The starting design is a 65-residue minibinder that sets its strands and loops against a bacterial NlpE C-terminal OB domain-containing protein. Every structure and binding outcome here comes from computation, with no assay behind it.

Target sequence: MKQGLWLVAAITAVGCLEESSRDLDPSSSIEAAERIPTLSGGIVQGILVMGPEVRTFKPCAENTELWAVPVKSILDAYGALTSEPYQPLFVEADSEYEEASRSGPSARYPGQVRLVNLLRAEPVGEGLGCEDSLLGVAYRASGHDPFWHVRVLSDRITLATPEIPSTIFSEAPPMPIDNGWRFEGESDGPETVRLRLELIRASCVDSVSGSLYTWTASLDVGGVVRIGCAWEGALALDRDTGSTSLRTAS

Starting design: KWIIADNKEELLEKVKEEYKGKDDISGTNFLIYENEDEDGDDDFYDPIFIDDKIKTIEDLEEELK

Computed backbone of the complex, before any changes:
């Protein structure tokens, strides 16, 4: 019995839900549930808009706006990457979905979302934007000159460049380092190419897009070193064992 | 541009430092990320926006009263 939800009062007895008066009919309940984003590991991608009387998050590929509850680091990112109220900012963050508040500004929305850890923030139309490649990824990294993108998976590392859209490296066990990680791998091709990726937890601004990330990246492929930024994916790595698990929202 | 602070006192300090020696602060947007612990969690904070018609530090001081 889901007594704390008072779902029964919202659906079966409209008067019993005086705290959430805006959701008094079945179509509202169905619509709200259908629009609530669910991402593996609690990561969301979407557009944050802030200004007087407006604090909204619109998940990618959805028509639903949620009331946003960002932690301070995400507010700081908004201030760093926008210049005026109501400007949109792309945000990828760990999140916690919450039911519509019974009072206050969130009561006007189908639900609210706490944005609890920033993974990346981008000026709209810059950087990578929305993507659906979160599943099975521990870390992502990218840089320029030329563009490169790396994904660290549970059992392999992938590298994409404009010339070669996918190179797969077998992955050695991840090595924790001071304030970061070292990943190593070798290519599966006829000629062995070695990859080393070092990630350090630190604020990182992409020099081309202006996007803000939470890790720095140093990539060495075959002796060629490239610098970039990195951010976490849906898999958390255990620093003691190197084991993976789904990232918790908080 | 934004100036973000944890409270009114900090906001005013940041504005005075940013605009040291200047009267005109037009075009600056202000946000107070006031910390309220409603239930004992590491809390979400409700940002408070300041009217965008503020042109001088004196205007800001009056608004914050």
């Amino acid at each position: 019995m889901k007594q704390g939800l008072w779902l029964v009062a919202a659906i079966t007895a409209v008067g019993c839900l005086e705290e959430s008066s805006r959701d008094l009919d079945p179509s509202s309940s169905i619509e709200a549930a259908e629009r609530i984003p669910t991402l593996s590991g609690g990561i969301v991608q979407g557009i944050l808009v802030m200004g007087p009387e407006v604090r909204t998050f619109k998940p990618c590929a959805e028509n639903t706006e949620l009331w946003a509850v960002p932690v301070k680091s995400i507010l700081d990112a908004y201030g760093a990457l926008t210049s005026e109220p109501y400007q949109p900012l792309f945000v990828e963050a760990d999140s916690e979905y919450e039911e519509a508040s019974r009072s206050g500004p969130s009561a006007r929305y189908p639900g609210q979302v706490r944005l609890v850890n920033l993974l990346r923030a981008e000026p709209v139309g810059e950087g990578l934007g929305c993507e659906d490649s979160l599943l099975g990824v521990a870390y992502r990294a990218s840089g320029h000159d030329p563009f490169w993108h790396v994904r660290v998976l549970s059992d392999r590392i992938t590298l994409a460049t404009p010339e070669i859209p996918s190179t797969i490296f077998s992955e050695a066990p991840p090595m924790p380092i001071d304030n970061g990680w070292r990943f190593e791998g070798e290519s599966d091709g006829p000629e062995t190419v070695r990859l080393r990726l070092e990630l350090i937890r630190a604020s990182c601004v992409d020099s081309v897009s202006g996007s803000l990330y939470t890790w720095t990246a140093s990539l060495d492929v075959g002796g060629v070193v490239r610098i970039g930024c990195a951010w976490e994916g849906a898999l958390a790595l255990d620093r003691d064992t190197g084991s993976t698990s789904l990232r918790t929202a908080s | 541009k934004w100036i973000i602070a944890d409270n009114k006192e900090e906001l005013l300090e940041k504005v005075k430092e940013e605009y040291k020696g200047k009267d005109d602060i037009s075009g600056t947007n202000f946000l107070i990320y006031e910390n309220e612990d409603e239930d004992g969690d590491d809390d979400f904070y409700d940002p408070i926006f300041i009217d965008d018609k503020i042109k001088t530090i004196e205007d800001l001081e009056e608004e914050l009263k």

The binder's Trp2 lies against target Tyr78, Gly79 and Ser83 through Pro85, and hydrogen-bonds to Thr82. Binder Tyr33, Phe44, Pro47 and Phe49 cover largely nonpolar surface, including target Met50, Pro52, Val69, Val71 and Leu75. Binder Asp6 and Asp46 form salt bridges with target Lys72 and Arg55, respectively.

Each candidate carries one or more replacements in the binder and is compared with the incumbent, the best design so far.

Binder Asp42 sits in a loop, just grazing target Arg114. Does Asp42Glu cost us anything in predicted binding?

Result: No, predicted binding holds about level, and the incumbent stays. The longer glutamate still only grazes Arg114, so the extra reach seems to buy nothing. Binder Tyr33 loses a hydrogen bond to the backbone of target Lys72, without evident penalty.

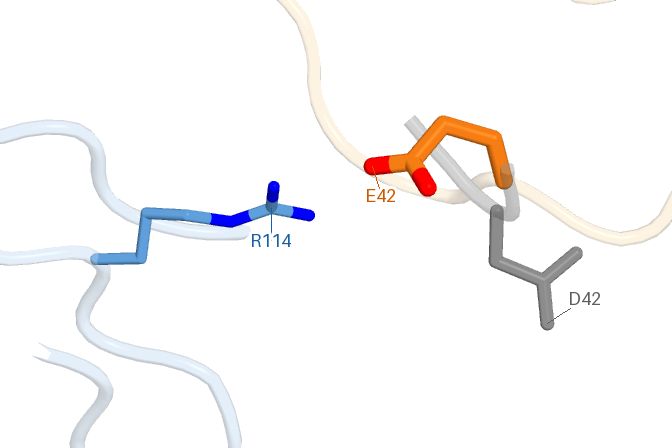
Asp42Glu beside target Arg114, with the old side chain gray, the new one orange and target residues blue. These views use one predicted model apiece and draw its polar contacts as dashes; some don't hold up in repeat predictions, and the text doesn't count them.

Binder Tyr33, in a loop, rests on target Val71, Lys72 and Leu75 and hydrogen-bonds to the Lys72 backbone. Does Tyr33Arg make this a better binder?

Result: Yes, in the prediction, and it becomes the incumbent. Arginine keeps contact with Lys72 and Leu75 and forms a salt bridge with target Asp76, while binder Phe44 gains contact with target Val71 and Val116. These gains apparently outweigh placing a positive charge near Lys72.

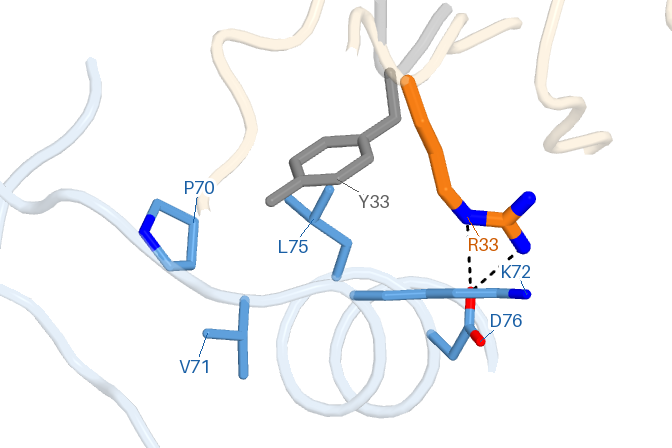
Tyr33Arg with target Val71, Lys72, Leu75 and Asp76.

Binder Ile4, on the first strand, brushes target Leu75, Asp76 and Gly79. Binder Asn29, on the second, touches target Pro85 and hydrogen-bonds to the Ser83 backbone. Should I expect Ile4Leu with Asn29Tyr to boost binding?

Result: Yes, a boost is predicted, and both replacements carry forward. Leu4 makes the same light contacts, while Tyr29 lies against target Glu84 and Pro85 and hydrogen-bonds to Glu84. Aromatic rings often sit well on proline, which could explain the gain, though neither replacement is tested alone.

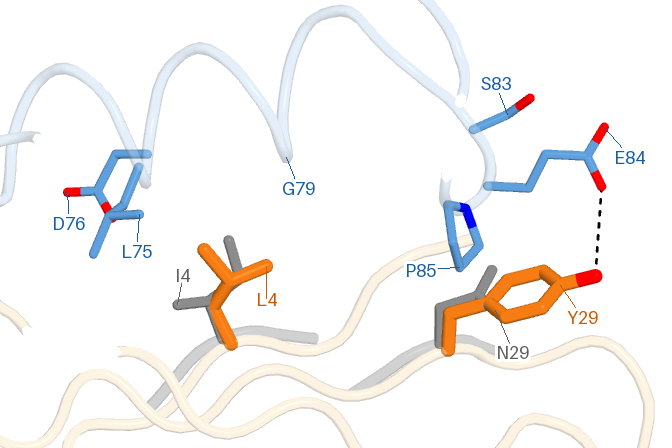
Ile4Leu and Asn29Tyr with target Leu75, Asp76, Gly79 and Ser83 through Pro85.

Binder Arg33 bridges to target Asp76, and the loop residue Tyr45 now rests on target Val71, Lys72 and Leu75. What happens to binding when the binder carries Arg33Val and Tyr45Arg?

Result: Predicted binding deteriorates, so the incumbent stands. Val33 still touches Lys72 and Leu75 but cannot make the salt bridge, and Arg45 leaves that patch, only skimming target Arg55. Either loss could be responsible, and new contact between binder Leu4 and Asp76 does not compensate.

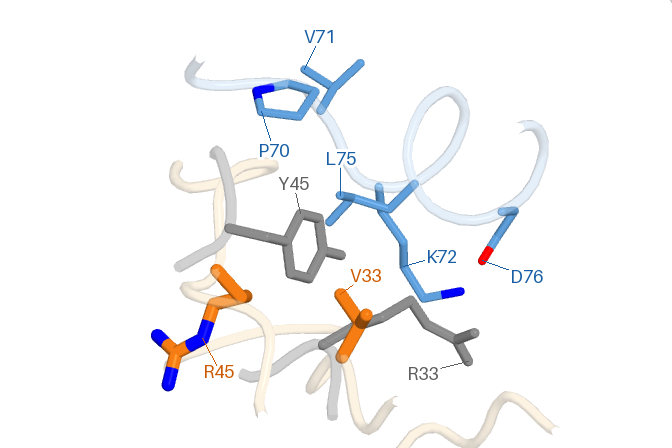
Arg33Val and Tyr45Arg with target Pro70, Val71, Lys72, Leu75 and Asp76.

Binder Tyr29 covers target Glu84 and Pro85, the loop residue Phe44 covers target Val69, Val71, Arg114 and Val116, and Phe49, on the third strand, covers target Met50, Gly51 and Pro52. True or false: Tyr29Met, Phe44Trp and Phe49Ser together weaken predicted binding.

Result: True, by a wide margin, and the candidate is dropped. It has no reliable modelled placement, so its contacts cannot be read. Losing a hydrogen bond at 29, adding bulk at 44 and stripping nonpolar surface from 49 are all possible causes.

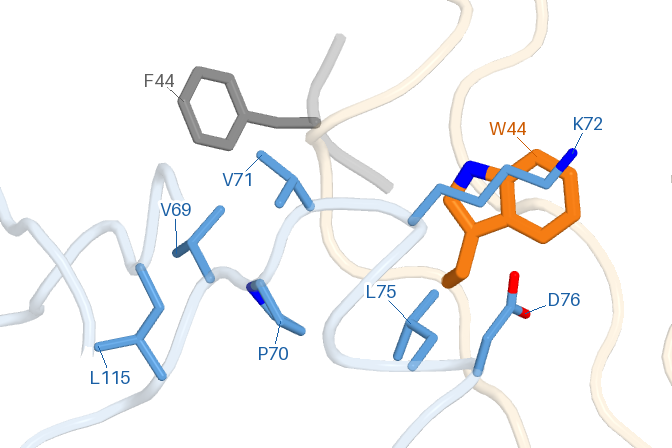
Phe44Trp, laid onto the earlier design's pose, with target Val69, Val71, Leu75 and Leu115.

Binder Arg33 still pairs with target Asp76 while lying close to the positive Lys72. Does Arg33Tyr, a return to the original residue, cost us any binding?

Result: No, it gains predicted binding and becomes the incumbent. Tyrosine rests on Lys72 and Leu75 and now hydrogen-bonds to Asp76, plausibly satisfying that acid without repelling the lysine. The earlier comparison went the other way, but Leu4 and Tyr29 have arrived since, so the preference here seems to depend on the rest of the binder.

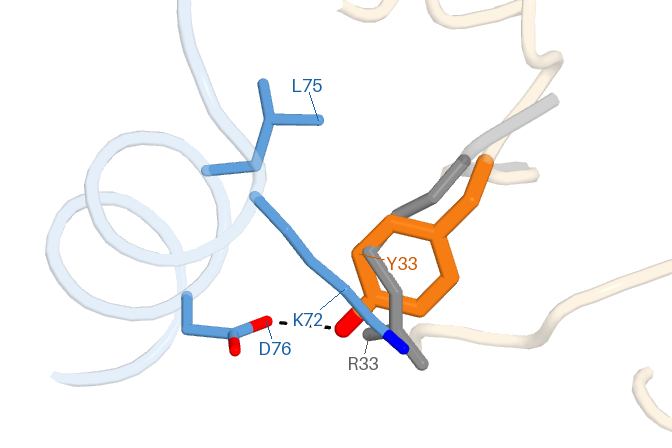
Arg33Tyr with target Lys72, Leu75 and Asp76.

Binder Phe49 lies on target Met50, Gly51 and Pro52, whereas Glu34, in a loop, and Glu61, in the second helix, make no lasting target contact. Do Glu34Lys, Phe49Met and Glu61Lys make this a better binder?

Result: Yes, a better one is predicted, and all three join the incumbent. Met49 covers the same residues, and neither lysine settles on the target. Binder Asp51 gains contact with target Pro52 and Pro85, while binder Leu31 eases off target Leu75. Flexible methionine may let the nearby loop seat better, but the lysines also make an acidic binder less negative, and the effects cannot be separated.

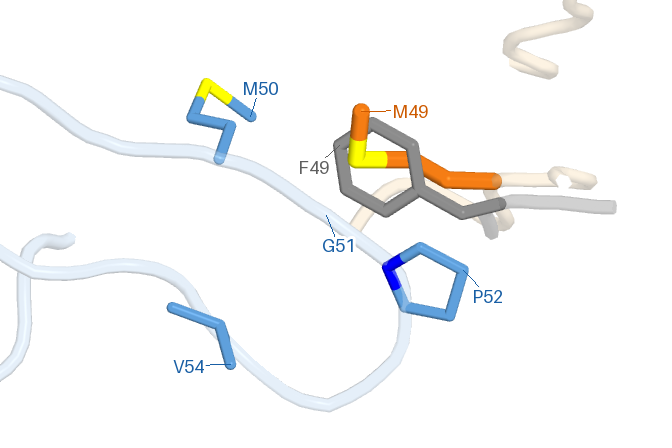
Phe49Met with target Met50, Gly51, Pro52 and Val54.

Binder Leu31, on the second strand, just reaches target Leu75. In the binder's loops, Asp46 pairs with target Arg55, and Asp51 touches target Pro52 and Pro85 and hydrogen-bonds to Tyr86. Should I expect Leu31Phe, Asp46Ala and Asp51Glu to boost binding?

Result: No, expect a steep decline, and the incumbent remains. The prediction settles on no trustworthy arrangement. Alanine cannot keep the salt bridge, and the two larger side chains may fit poorly, but no single replacement can be blamed.

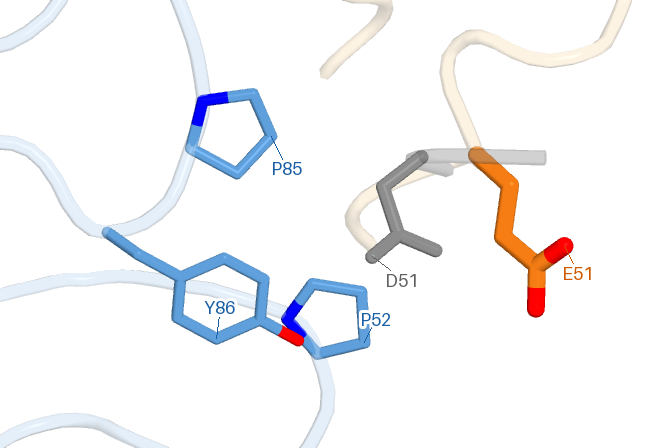
Asp51Glu, laid onto the earlier design's pose, with target Pro52, Pro85 and Tyr86.

Binder Lys1, at the start of the first strand, hydrogen-bonds to target Ser83, backbone to backbone. What happens to binding with Lys1Met?

Result: Predicted binding stays about level, and Lys1 is kept. Methionine makes the same bond, as one would expect for a contact that does not use the side chain.

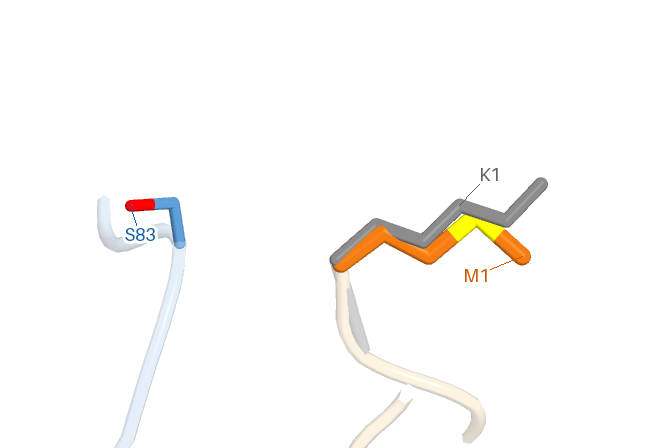
Lys1Met beside target Ser83.

The binder's loop residue Asp6 forms a salt bridge with target Lys72, while its Asp51 sits against target Pro52, Pro85 and Tyr86. True or false: Asp6Asn with Asp51Glu weakens predicted binding.

Result: True, it weakens, and neither is kept. Neutral Asn6 only brushes Lys72, and Glu51 retains Pro52 but loses Pro85 and the Tyr86 hydrogen bond. Binder Leu31 regains target Leu75, but Phe44 slips off target Arg114 and Val116, and Tyr45 loses a backbone bond to target Pro70. Both the missing charge and the added length may contribute.

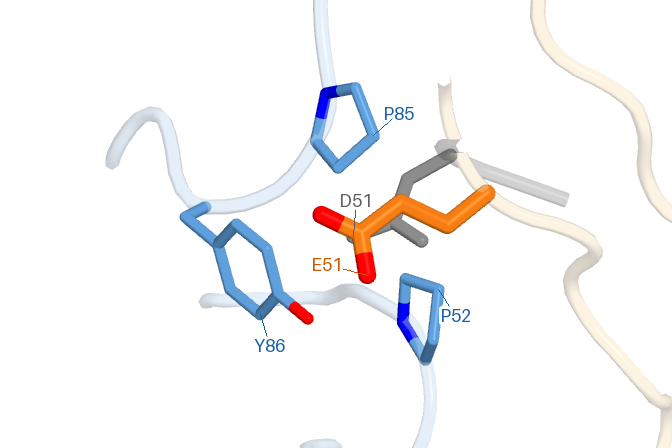
Asp51Glu with target Pro52, Pro85 and Tyr86.

Binder Leu4 makes only glancing contact with target Leu75, Asp76 and Gly79. Does Leu4His cost us any binding?

Result: Yes, a great deal of predicted binding is lost, and Leu4 stays. No dependable bound structure emerges. Such light contacts hardly explain so large a drop; perhaps a polar ring fits badly here or disturbs the binder's own packing.

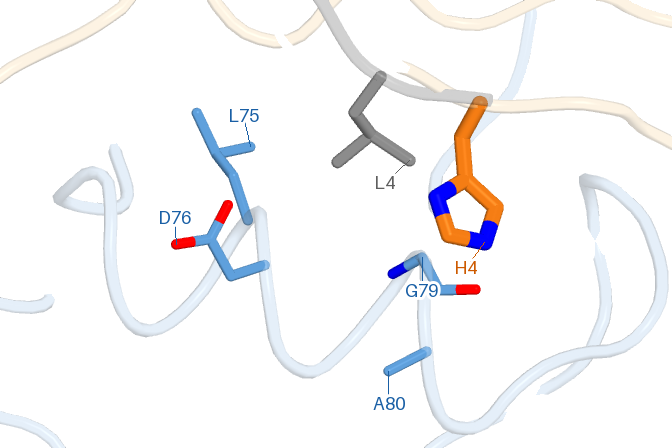
Leu4His with target Leu75, Asp76, Gly79 and Ala80.

The incumbent's Asp6 is still paired with target Lys72. Does Asp6Glu make this a better binder?

Result: No, a far worse one is predicted, with no convincing placement on the target, so it is set aside. Glutamate keeps the charge and adds one methylene group. That suggests the position needs aspartate's geometry, whether for the salt bridge or for the shape of the binder's loop.

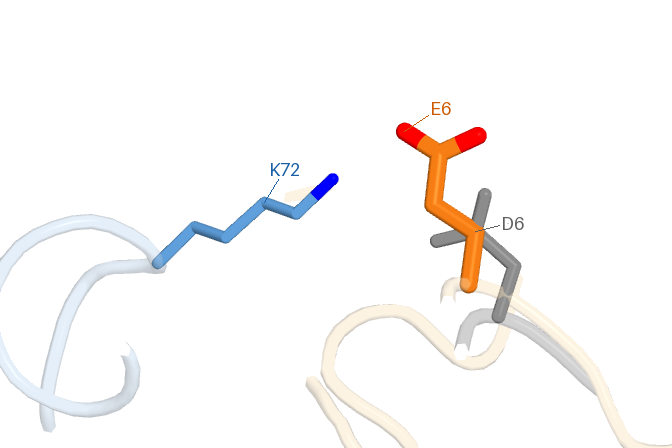
Asp6Glu, laid onto the earlier design's pose, beside target Lys72.

Binder Leu4 lies just within reach of target Leu75, Asp76 and Gly79. Should I expect Leu4Val to boost binding?

Result: No, expect a decline, leaving the incumbent in place. Valine is nonpolar but shorter, and makes no consistent contact with the target. Taken with the histidine result, this suggests that position 4 needs both reach and an aliphatic side chain.

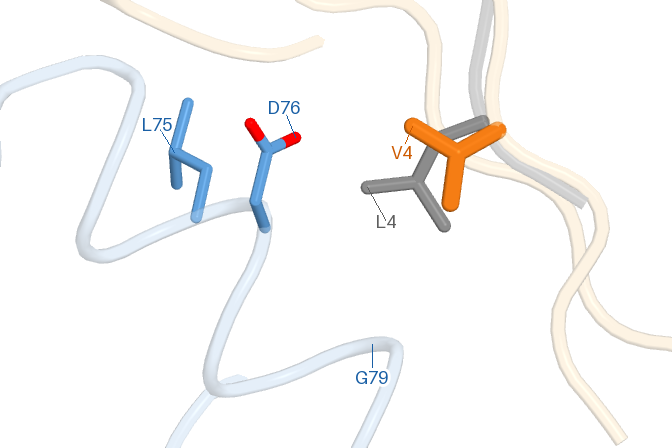
Leu4Val with target Leu75, Asp76 and Gly79.

Binder Lys1 holds its backbone bond to target Ser83, and Met49 covers target Met50, Gly51 and Pro52. What happens to binding with Lys1Thr and Met49Phe?

Result: Predicted binding deteriorates sharply, and both are discarded. The two positions keep their contacts, but binder Asp51 loses target Pro85, a contact that appeared when Met49 came in. This hints that methionine helps seat that loop, although Thr1 may share the blame and the contacts say little about the size of the drop.

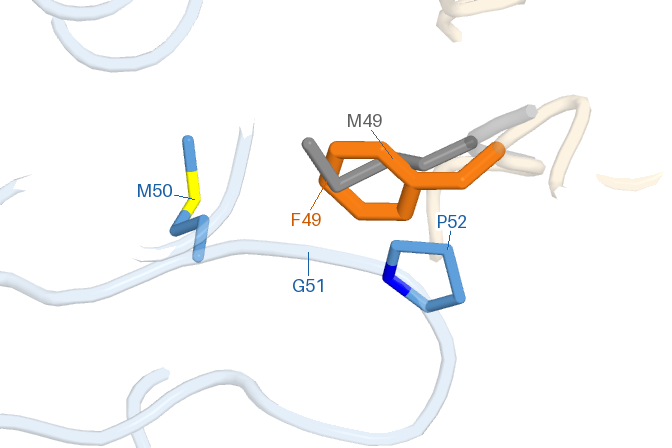
Met49Phe with target Met50, Gly51 and Pro52.

Binder Tyr33 and Tyr45 both rest on target Lys72 and Leu75. Tyr33 also hydrogen-bonds to target Asp76, while Tyr45 touches target Val71 and bonds backbone to backbone with Pro70. True or false: Tyr33Trp with Tyr45Arg weakens predicted binding.

Result: True, and greatly, so the incumbent holds. Trp33 covers Val71, Lys72 and Leu75 but lacks the Asp76 bond, and Arg45 finds no stable contact. Both candidates with Arg45 vacate this patch and fare worse, which casts suspicion on it, though each also changes position 33.

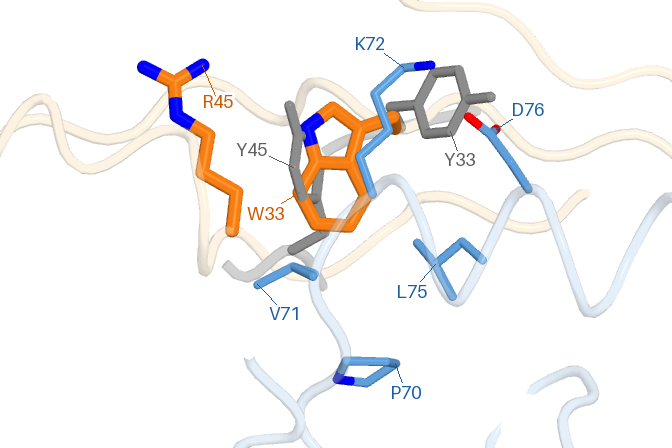
Tyr33Trp and Tyr45Arg with target Pro70, Val71, Lys72, Leu75 and Asp76.

Binder Tyr33 sits between opposite charges, touching target Lys72 and hydrogen-bonding to Asp76. Does Tyr33Glu cost us any binding?

Result: Yes, the predicted loss is large, and tyrosine stays. Glu33 forms a salt bridge with Lys72 and touches Leu75, but brings a negative charge close to Asp76. Binder Tyr45 also loses its bond to target Pro70, and Asp51 its contact with target Pro85. Repulsion and the missing ring probably outweigh the new ion pair.

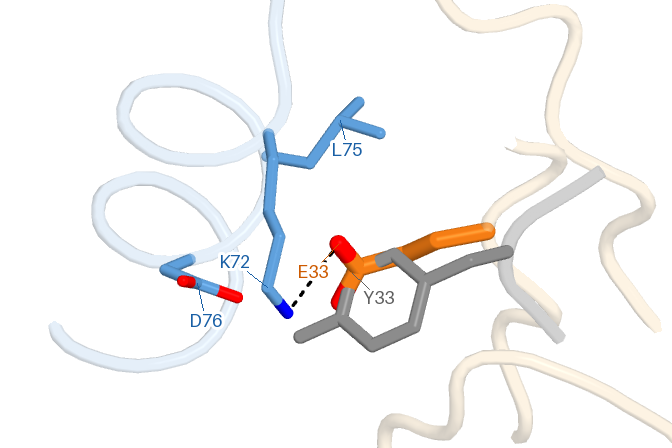
Tyr33Glu with target Lys72, Leu75 and Asp76.

Binder Leu31 skims target Leu75, and Tyr33 engages target Lys72, Leu75 and Asp76. Do Leu31Ile and Tyr33Met make this a better binder?

Result: No, the prediction is much worse, and the incumbent is unchanged. Ile31 drifts out of contact, and Met33 keeps Lys72 and Leu75 but offers no hydrogen bond to Asp76. Binder Leu4 moves onto Leu75, while Asp6 loses its salt bridge with Lys72. The lost polar contacts may explain the drop, though the replacements are not separated.

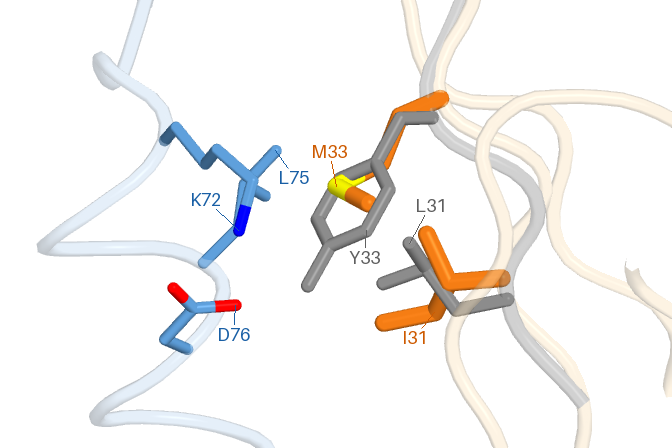
Leu31Ile and Tyr33Met with target Lys72, Leu75 and Asp76.

The best design overall carries Ile4Leu, Asn29Tyr, Glu34Lys, Phe49Met and Glu61Lys. It is predicted to bind far better than the start, with a confidently modelled interface.

Final design: KWILADNKEELLEKVKEEYKGKDDISGTYFLIYKNEDEDGDDDFYDPIMIDDKIKTIEDLKEELK

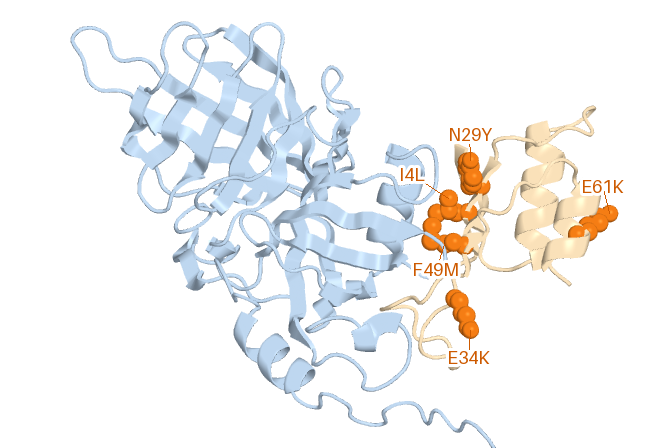
The whole final complex, with the target pale blue, the binder pale orange and side chains that differ from the start as orange spheres.

Against this target, the predictions favor aromatic side chains on the exposed patches, backed by well-placed polar groups. Binder Trp2, never varied, and Tyr29 cover the region around target Glu84 and Pro85. Binder Phe44 and Tyr45 cover the surface around target Val69, Val71 and Leu75, and Pro47 adds to the Leu75 contact. At binder position 33, they favor a side chain that both lies on Leu75 and donates a hydrogen bond to Asp76, with tyrosine preferred in the final setting.

They also favor leucine at binder position 4 and, less certainly, methionine at 49 over target Met50 through Pro52. The binder's aspartates at 6, 46 and 51 look worth keeping for target Lys72, Arg55 and Tyr86, respectively, though only position 6 is tested alone. The modelled losses argue against glutamate at 6 or 33, histidine or valine at 4, and probably arginine at 45 or glutamate at 51. Here, even replacements that look conservative need the right length and shape.